Student: Which surface does this nanobody cover on its target, the ribonuclease P protein component from Chloroflexota?

Target: MQKRFRLTRTDDFKRVRQTGKSFAHPLVVLVIQAHDSKEHLKIGITAGKTVGIAVHRNRAKRLLREAMRMLIPNIASGYDLILVARQKLVTASLTDTRSALINLFQRANLLTKLDD

Starting nanobody: DVQLVESGGGLVQAGGSLRLSCAASGFTFGDHYMYWGRQAPGKGREWVSGINNDGSTTAYASSVKGRFTISRDNAKNTLYLQMNNLKPEDTALYYCVKRTIIEDPPYFYFEVKFYWGQGTQVTVSS

Predicted structure:
């Protein structure tokens, strides 16, 4: 049951990756889709096959997760978000990762907003 | 346990003012975005105003901008809403709202949830 529930949450974000609006950075892609509820904010982190073997994919995802912990307080609600790690992220620093995310969220007009 | 206790509501004539307070406990207040929401009779909940962790950024619904001022005192764990030039359409139950970040380790997922207090009634007579 717990594994099925977790996989279901991952699958819930597959649609966002396919139909959402994308913003690209060399390290990571941000995909956003607006939600009807302004109280809604869900964020998924994934890595594509091009990132490499499972060890590299997990490293890239952990790096994004750590950088996101610092940024989520400043991200607007009302969206589903997906962060897709790219190959170069495997060797990036936490500082570079945070800068990439700030860049993407600023371009998406989602940073420093309290609610939209 | 998280507690949000609103106060300062009441009956006021149109054009009047009220100051709402929200006493917060059970979490590190200064680490969280805080909001005021409201619910008019027979209507859904709506966003009124928000404020970031240290109070440096605020936001307002267009219907209240210029009339309402959100503020916080992190040393006292208290959120405020100064409401001026009140109108009958401002009549509602006003809620203090906490934004909460939920992770789901070991998975790579975040969810944001909002915790609403019990509310304080504001009634504006014409």

Tutor: It covers a strand, a helix and nearby loops, mainly using CDR3. Numbering is sequential along each chain. All structures and outcomes here are computed, not measured. Each trial modifies the template, the best design so far.

Student: Is binding worse or better with F108L and Y109H, in CDR3?

Tutor: Far worse, by prediction. Binder Phe108 lies against target Ile45, Lys61, Arg62 and Arg65, and Tyr109 against Arg9, Phe13 and Lys42. The variant has no reliable modelled placement, and neither substitution can be singled out.

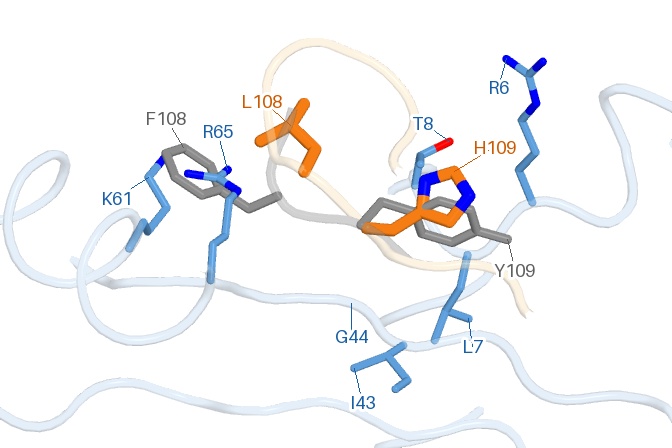
F108L and Y109H near target Arg6, Lys61 and Arg65, with old side chains gray, new ones orange and target residues blue. Throughout, dashed lines are the polar contacts of just the one model drawn; some don't hold up in repeat predictions, and the text doesn't count them.

Student: What is the expected outcome of K113R, in CDR3?

Tutor: Probably improved binding, so it enters the template. Neither side chain touches the target consistently, leaving the gain unexplained.

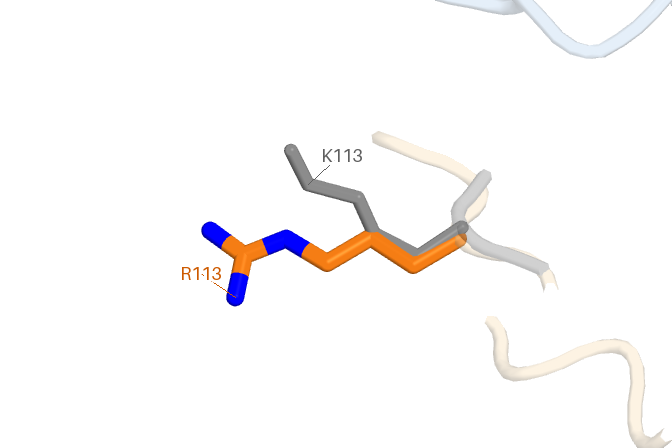
K113R, with no target residue close enough to draw.

Student: Should I worry that Y33K in CDR1 and I101T in CDR3 might wreck binding?

Tutor: No, predicted binding improves, and both are kept. Binder Tyr33 rests on target Pro73; lysine hydrogen-bonds to Asn74 and the Pro73 and Lys113 backbones, and touches Leu114. Binder Thr101 retains target Ile72 but loses Pro73. The new bonds may help, though this trial cannot apportion credit.

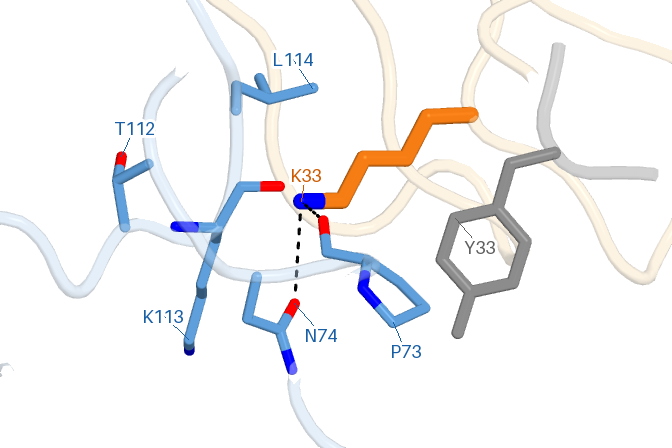
Y33K near target Pro73, Asn74, Lys113 and Leu114.

Student: Is T58M in CDR2 with V112L in CDR3 likely to gain or lose affinity?

Tutor: Likely to lose a great deal. Binder position 58 still only grazes target Leu114, and 112 keeps its backbone bond and packing with Leu41. Contacts with target Asn74, Ser77 and Asp116 vanish elsewhere, but either substitution could be responsible.

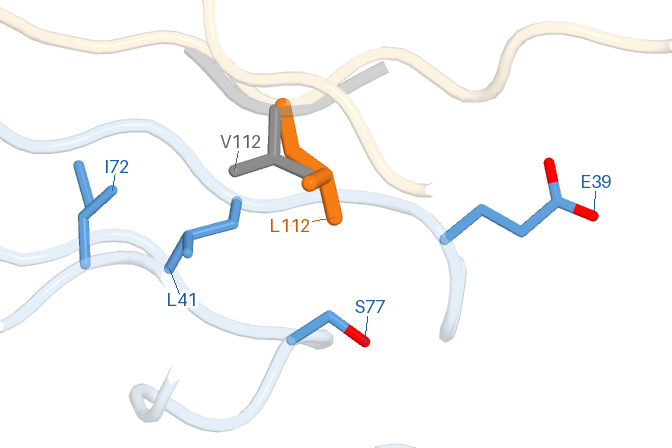
V112L near target Glu39, Leu41, Ile72 and Ser77.

Student: Does the CDR3 variant Y107H hold on more tightly?

Tutor: Seemingly not; its predicted grip is similar, so the template stands. Both rings lie against target Arg6, which may be enough here. Binder Pro105 also picks up target Arg65.

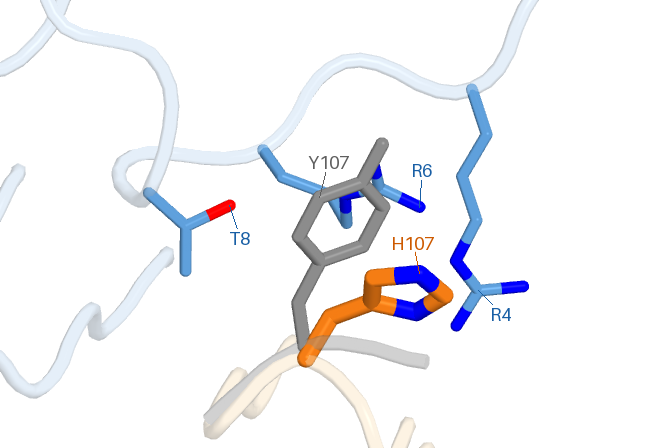
Y107H near target Arg4, Arg6 and Thr8.

Student: Is binding worse or better with V112L alone?

Tutor: Far worse in the prediction, so it needs no help from T58M. Contacts with target Leu41 persist, but hydrogen bonds to Glu39, Pro73 and Asn74 disappear elsewhere. Perhaps the longer leucine displaces the binder, while beta-branched valine suits the strand pairing.

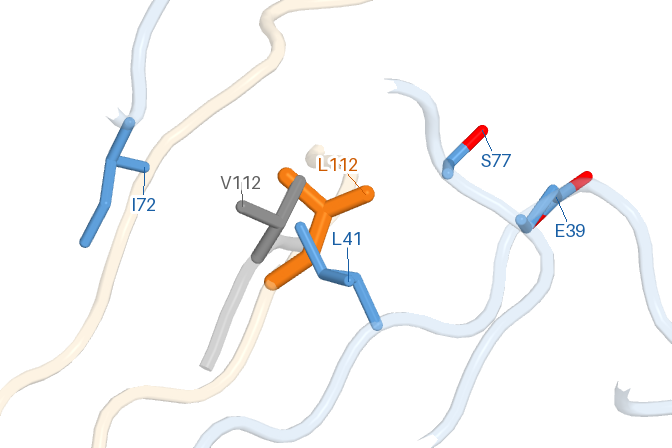
V112L beside target Leu41 and Ile72.

Student: What should I expect from E111D, in CDR3?

Tutor: Probably diminished binding. Both acids touch target Lys42, but aspartate is shorter and may reach it less comfortably. Elsewhere, a salt bridge to target Arg65 appears while contacts with Pro73 and Leu114 drop away.

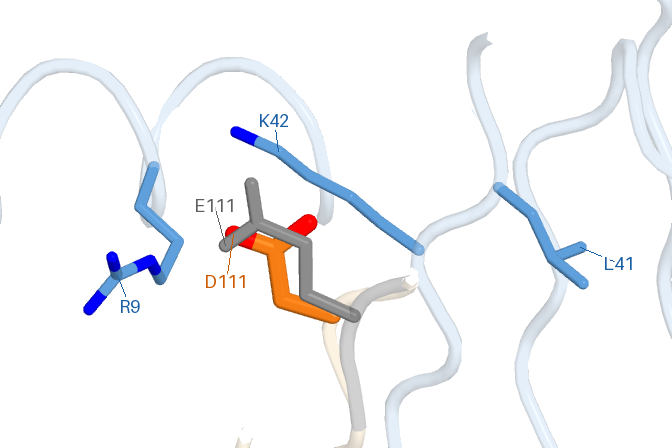
E111D near target Arg9, Leu41 and Lys42.

Student: Could K33R with T57I in CDR2 spoil binding?

Tutor: No, predicted binding is about level, and the template stays. Arginine keeps lysine's hydrogen-bond partners, plausibly because it is also a long, positive donor. Binder position 57 keeps target Leu114 but loses Lys113.

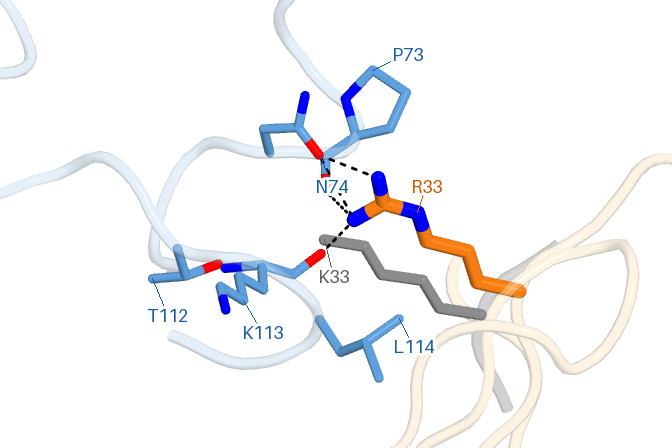
K33R near target Pro73, Asn74, Lys113 and Leu114.

Student: Would F114L, in CDR3, gain or lose affinity?

Tutor: It is predicted to lose heavily. Binder Phe114 spans target Glu39 and Ser77, whereas leucine reaches only Glu39. The broad ring may be needed to cover both.

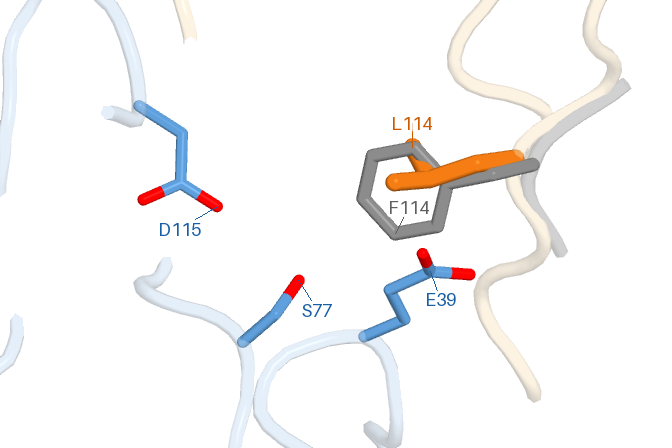
F114L near target Glu39, Ser77 and Asp115.

Student: Does K33Y hold the target more tightly?

Tutor: Seemingly not; its modelled grip loosens. Tyrosine touches target Pro73 and Leu114 but makes none of lysine's hydrogen bonds. Since Thr101 remains, this isolates a benefit from binder Lys33.

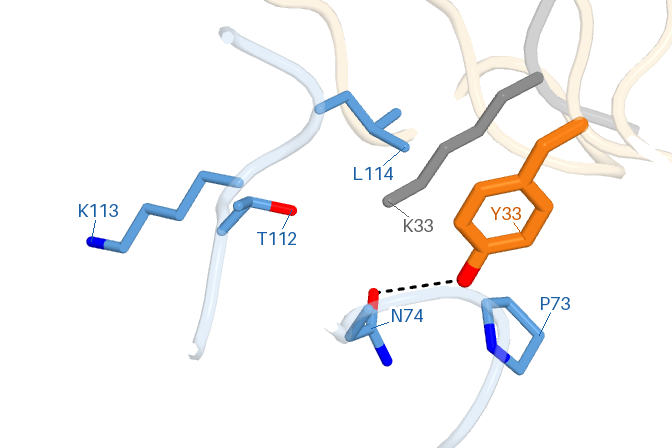
K33Y near target Pro73, Asn74, Lys113 and Leu114.

Student: Is binding worse or better with Y35K in CDR1 and F110S in CDR3?

Tutor: Far worse, as computed. Binder Tyr35 hydrogen-bonds to target Asp115, while Phe110 nestles among Ile43, Arg65, Met68, Arg69 and Ile72. With both rings gone, no dependable binding arrangement emerges, and either loss could matter.

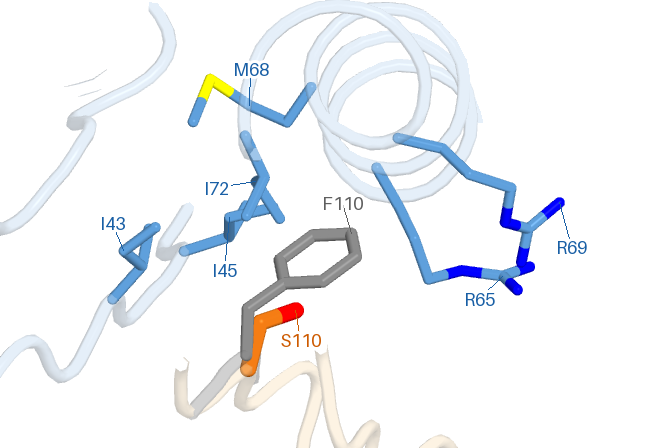
F110S near target Ile43, Arg65, Met68, Arg69 and Ile72.

Student: What is the expected outcome of F110I?

Tutor: Probably much diminished binding. Isoleucine keeps the backbone bond to target Ile43 and touches Ile43 and Ile72, but loses Arg65, Met68 and Arg69. Hydrophobicity alone seems insufficient without the ring's reach to the helix.

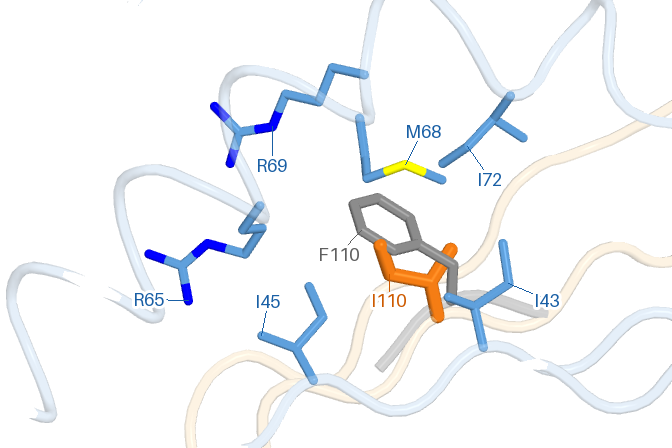
F110I near target Ile43, Arg65, Met68, Arg69 and Ile72.

Student: Should I worry about H32Y with K33Y, in CDR1?

Tutor: Yes, binding is predicted to worsen. Binder position 32 has no lasting target contact either way, and Tyr33 again lacks lysine's hydrogen bonds. The result resembles K33Y alone.

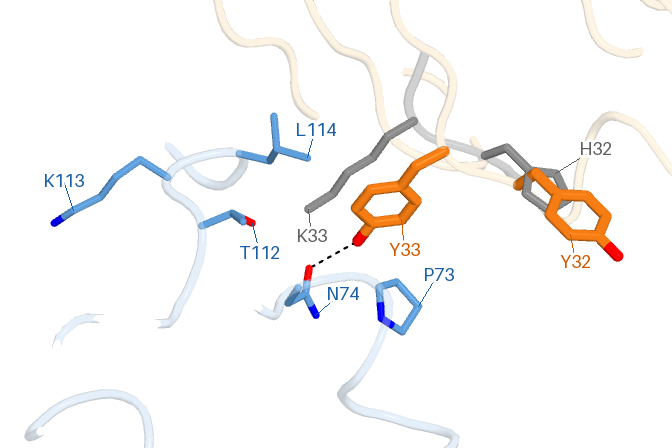
H32Y and K33Y, with target Pro73, Asn74, Lys113 and Leu114.

Student: Is E111L likely to gain or lose affinity?

Tutor: Likely to lose it. Leucine still touches target Lys42 but offers no complementary charge. Packing on target Ile45 and Arg69 also lapses elsewhere in CDR3.

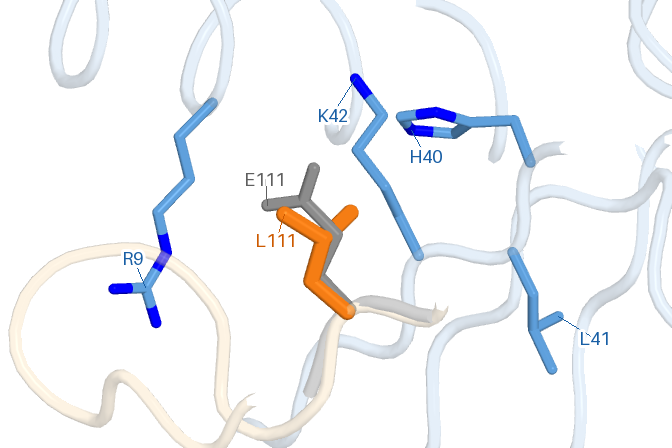
E111L near target Arg9, Leu41 and Lys42.

Student: Does the CDR2 variant A59N hold on more tightly?

Tutor: Seemingly yes, by prediction, and it becomes the template. Alanine hardly reaches target Leu114; asparagine rests against it and hydrogen-bonds to the Asp115 backbone. The longer, polar side chain may help secure the target's tail.

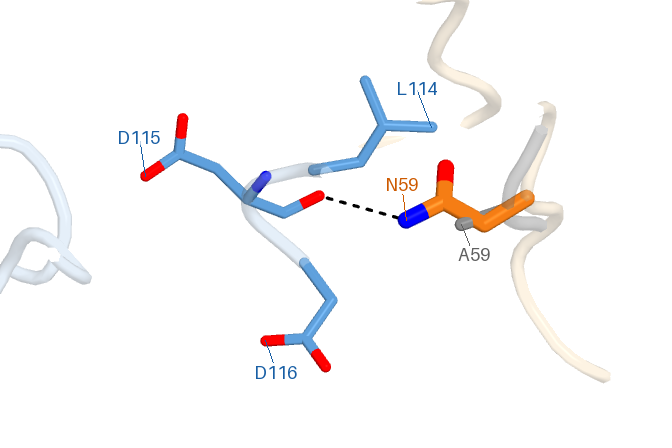
A59N near target Leu114, Asp115 and Asp116.

Student: Is binding worse or better with E111I?

Tutor: Predicted to be worse, although isoleucine keeps target Lys42 and adds Phe5. With aspartate and leucine also falling short, this position seems to favor glutamate's length and charge together.

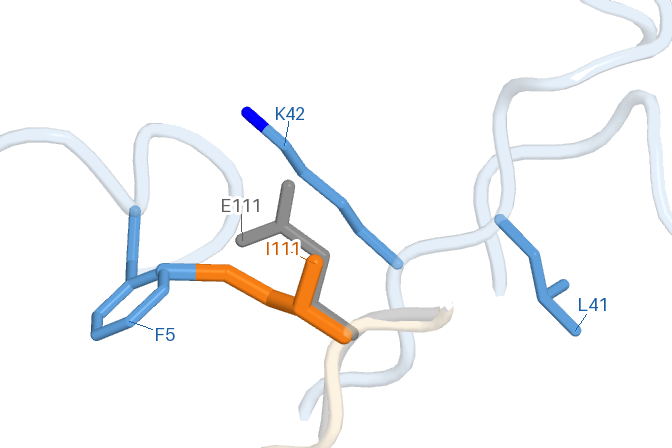
E111I near target Phe5, Leu41 and Lys42.

Student: What should I expect from Y35F with T57V?

Tutor: Probably diminished binding. Each removes a hydroxyl. Binder Phe35 loses tyrosine's hydrogen bonds to target Asp115 and only brushes Leu114, while Val57 loses target Lys113. Binder Asn59's backbone bond to that aspartate also goes. The lost bonds are a plausible cause, but neither substitution is isolated.

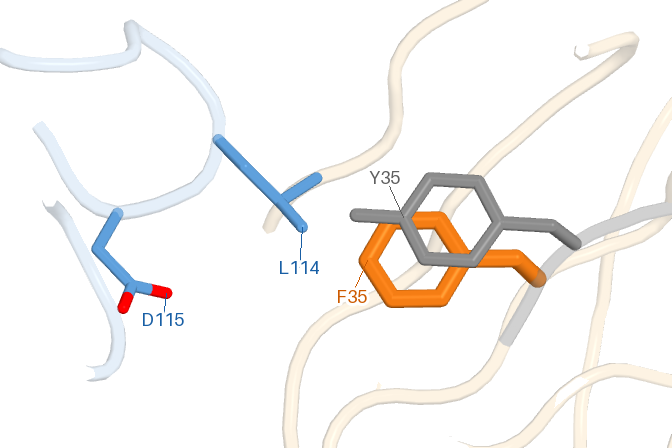
Y35F near target Leu114 and Asp115.

Student: Might I51T, in CDR2, wreck binding?

Tutor: No, predicted binding is about the same, so it is not carried forward. Both side chains merely skim target Leu114, which may explain the tolerance.

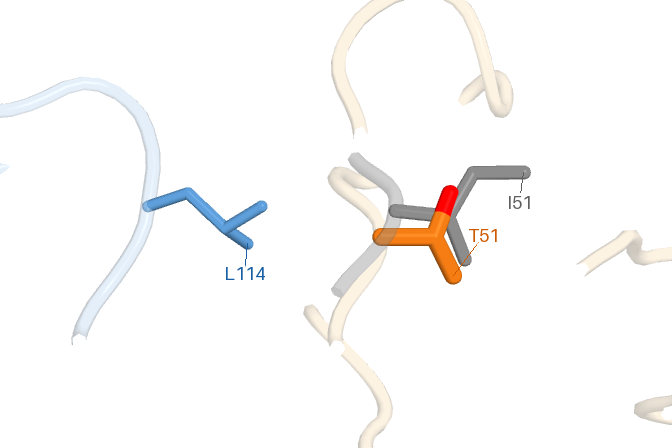
I51T near target Leu114.

Student: Which design comes out best overall?

Tutor: The one carrying Y33K, A59N, I101T and K113R, predicted to bind far better than the start, with a confidently modelled interface.

Final nanobody: DVQLVESGGGLVQAGGSLRLSCAASGFTFGDHKMYWGRQAPGKGREWVSGINNDGSTTNYASSVKGRFTISRDNAKNTLYLQMNNLKPEDTALYYCVKRTTIEDPPYFYFEVRFYWGQGTQVTVSS

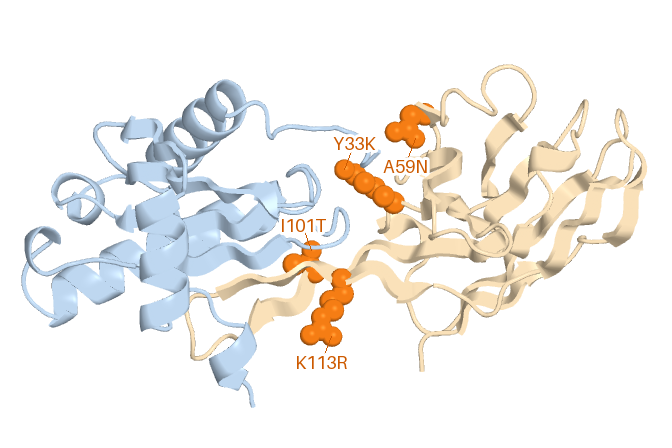
The final complex, with the target pale blue, the binder pale orange and side chains that differ from the start as orange spheres.

Student: So what does this target want from a binder?

Tutor: The predictions favor a CDR3 whose positions 108, 110 and 112 pair backbones with target Ile45, Ile43 and Leu41. On the binder, they favor phenylalanine at 110 to reach the helix and at 114 to span target Glu39 and Ser77, compact valine at 112, and glutamate at 111 beside target Lys42. Rings at 108 and 109 look worth keeping, on evidence from the pair only.

Toward the target's tail, they favor hydrogen-bond donors: lysine at binder position 33, or possibly arginine, asparagine at 59, and probably tyrosine at 35. Arginine is preferred at binder position 113, for unclear reasons, while 51 and 107 tolerate the changes tried. They argue against shrinking the rings at 110 and 114, leucine at 112, tyrosine at 33, and a shorter or uncharged side chain at 111.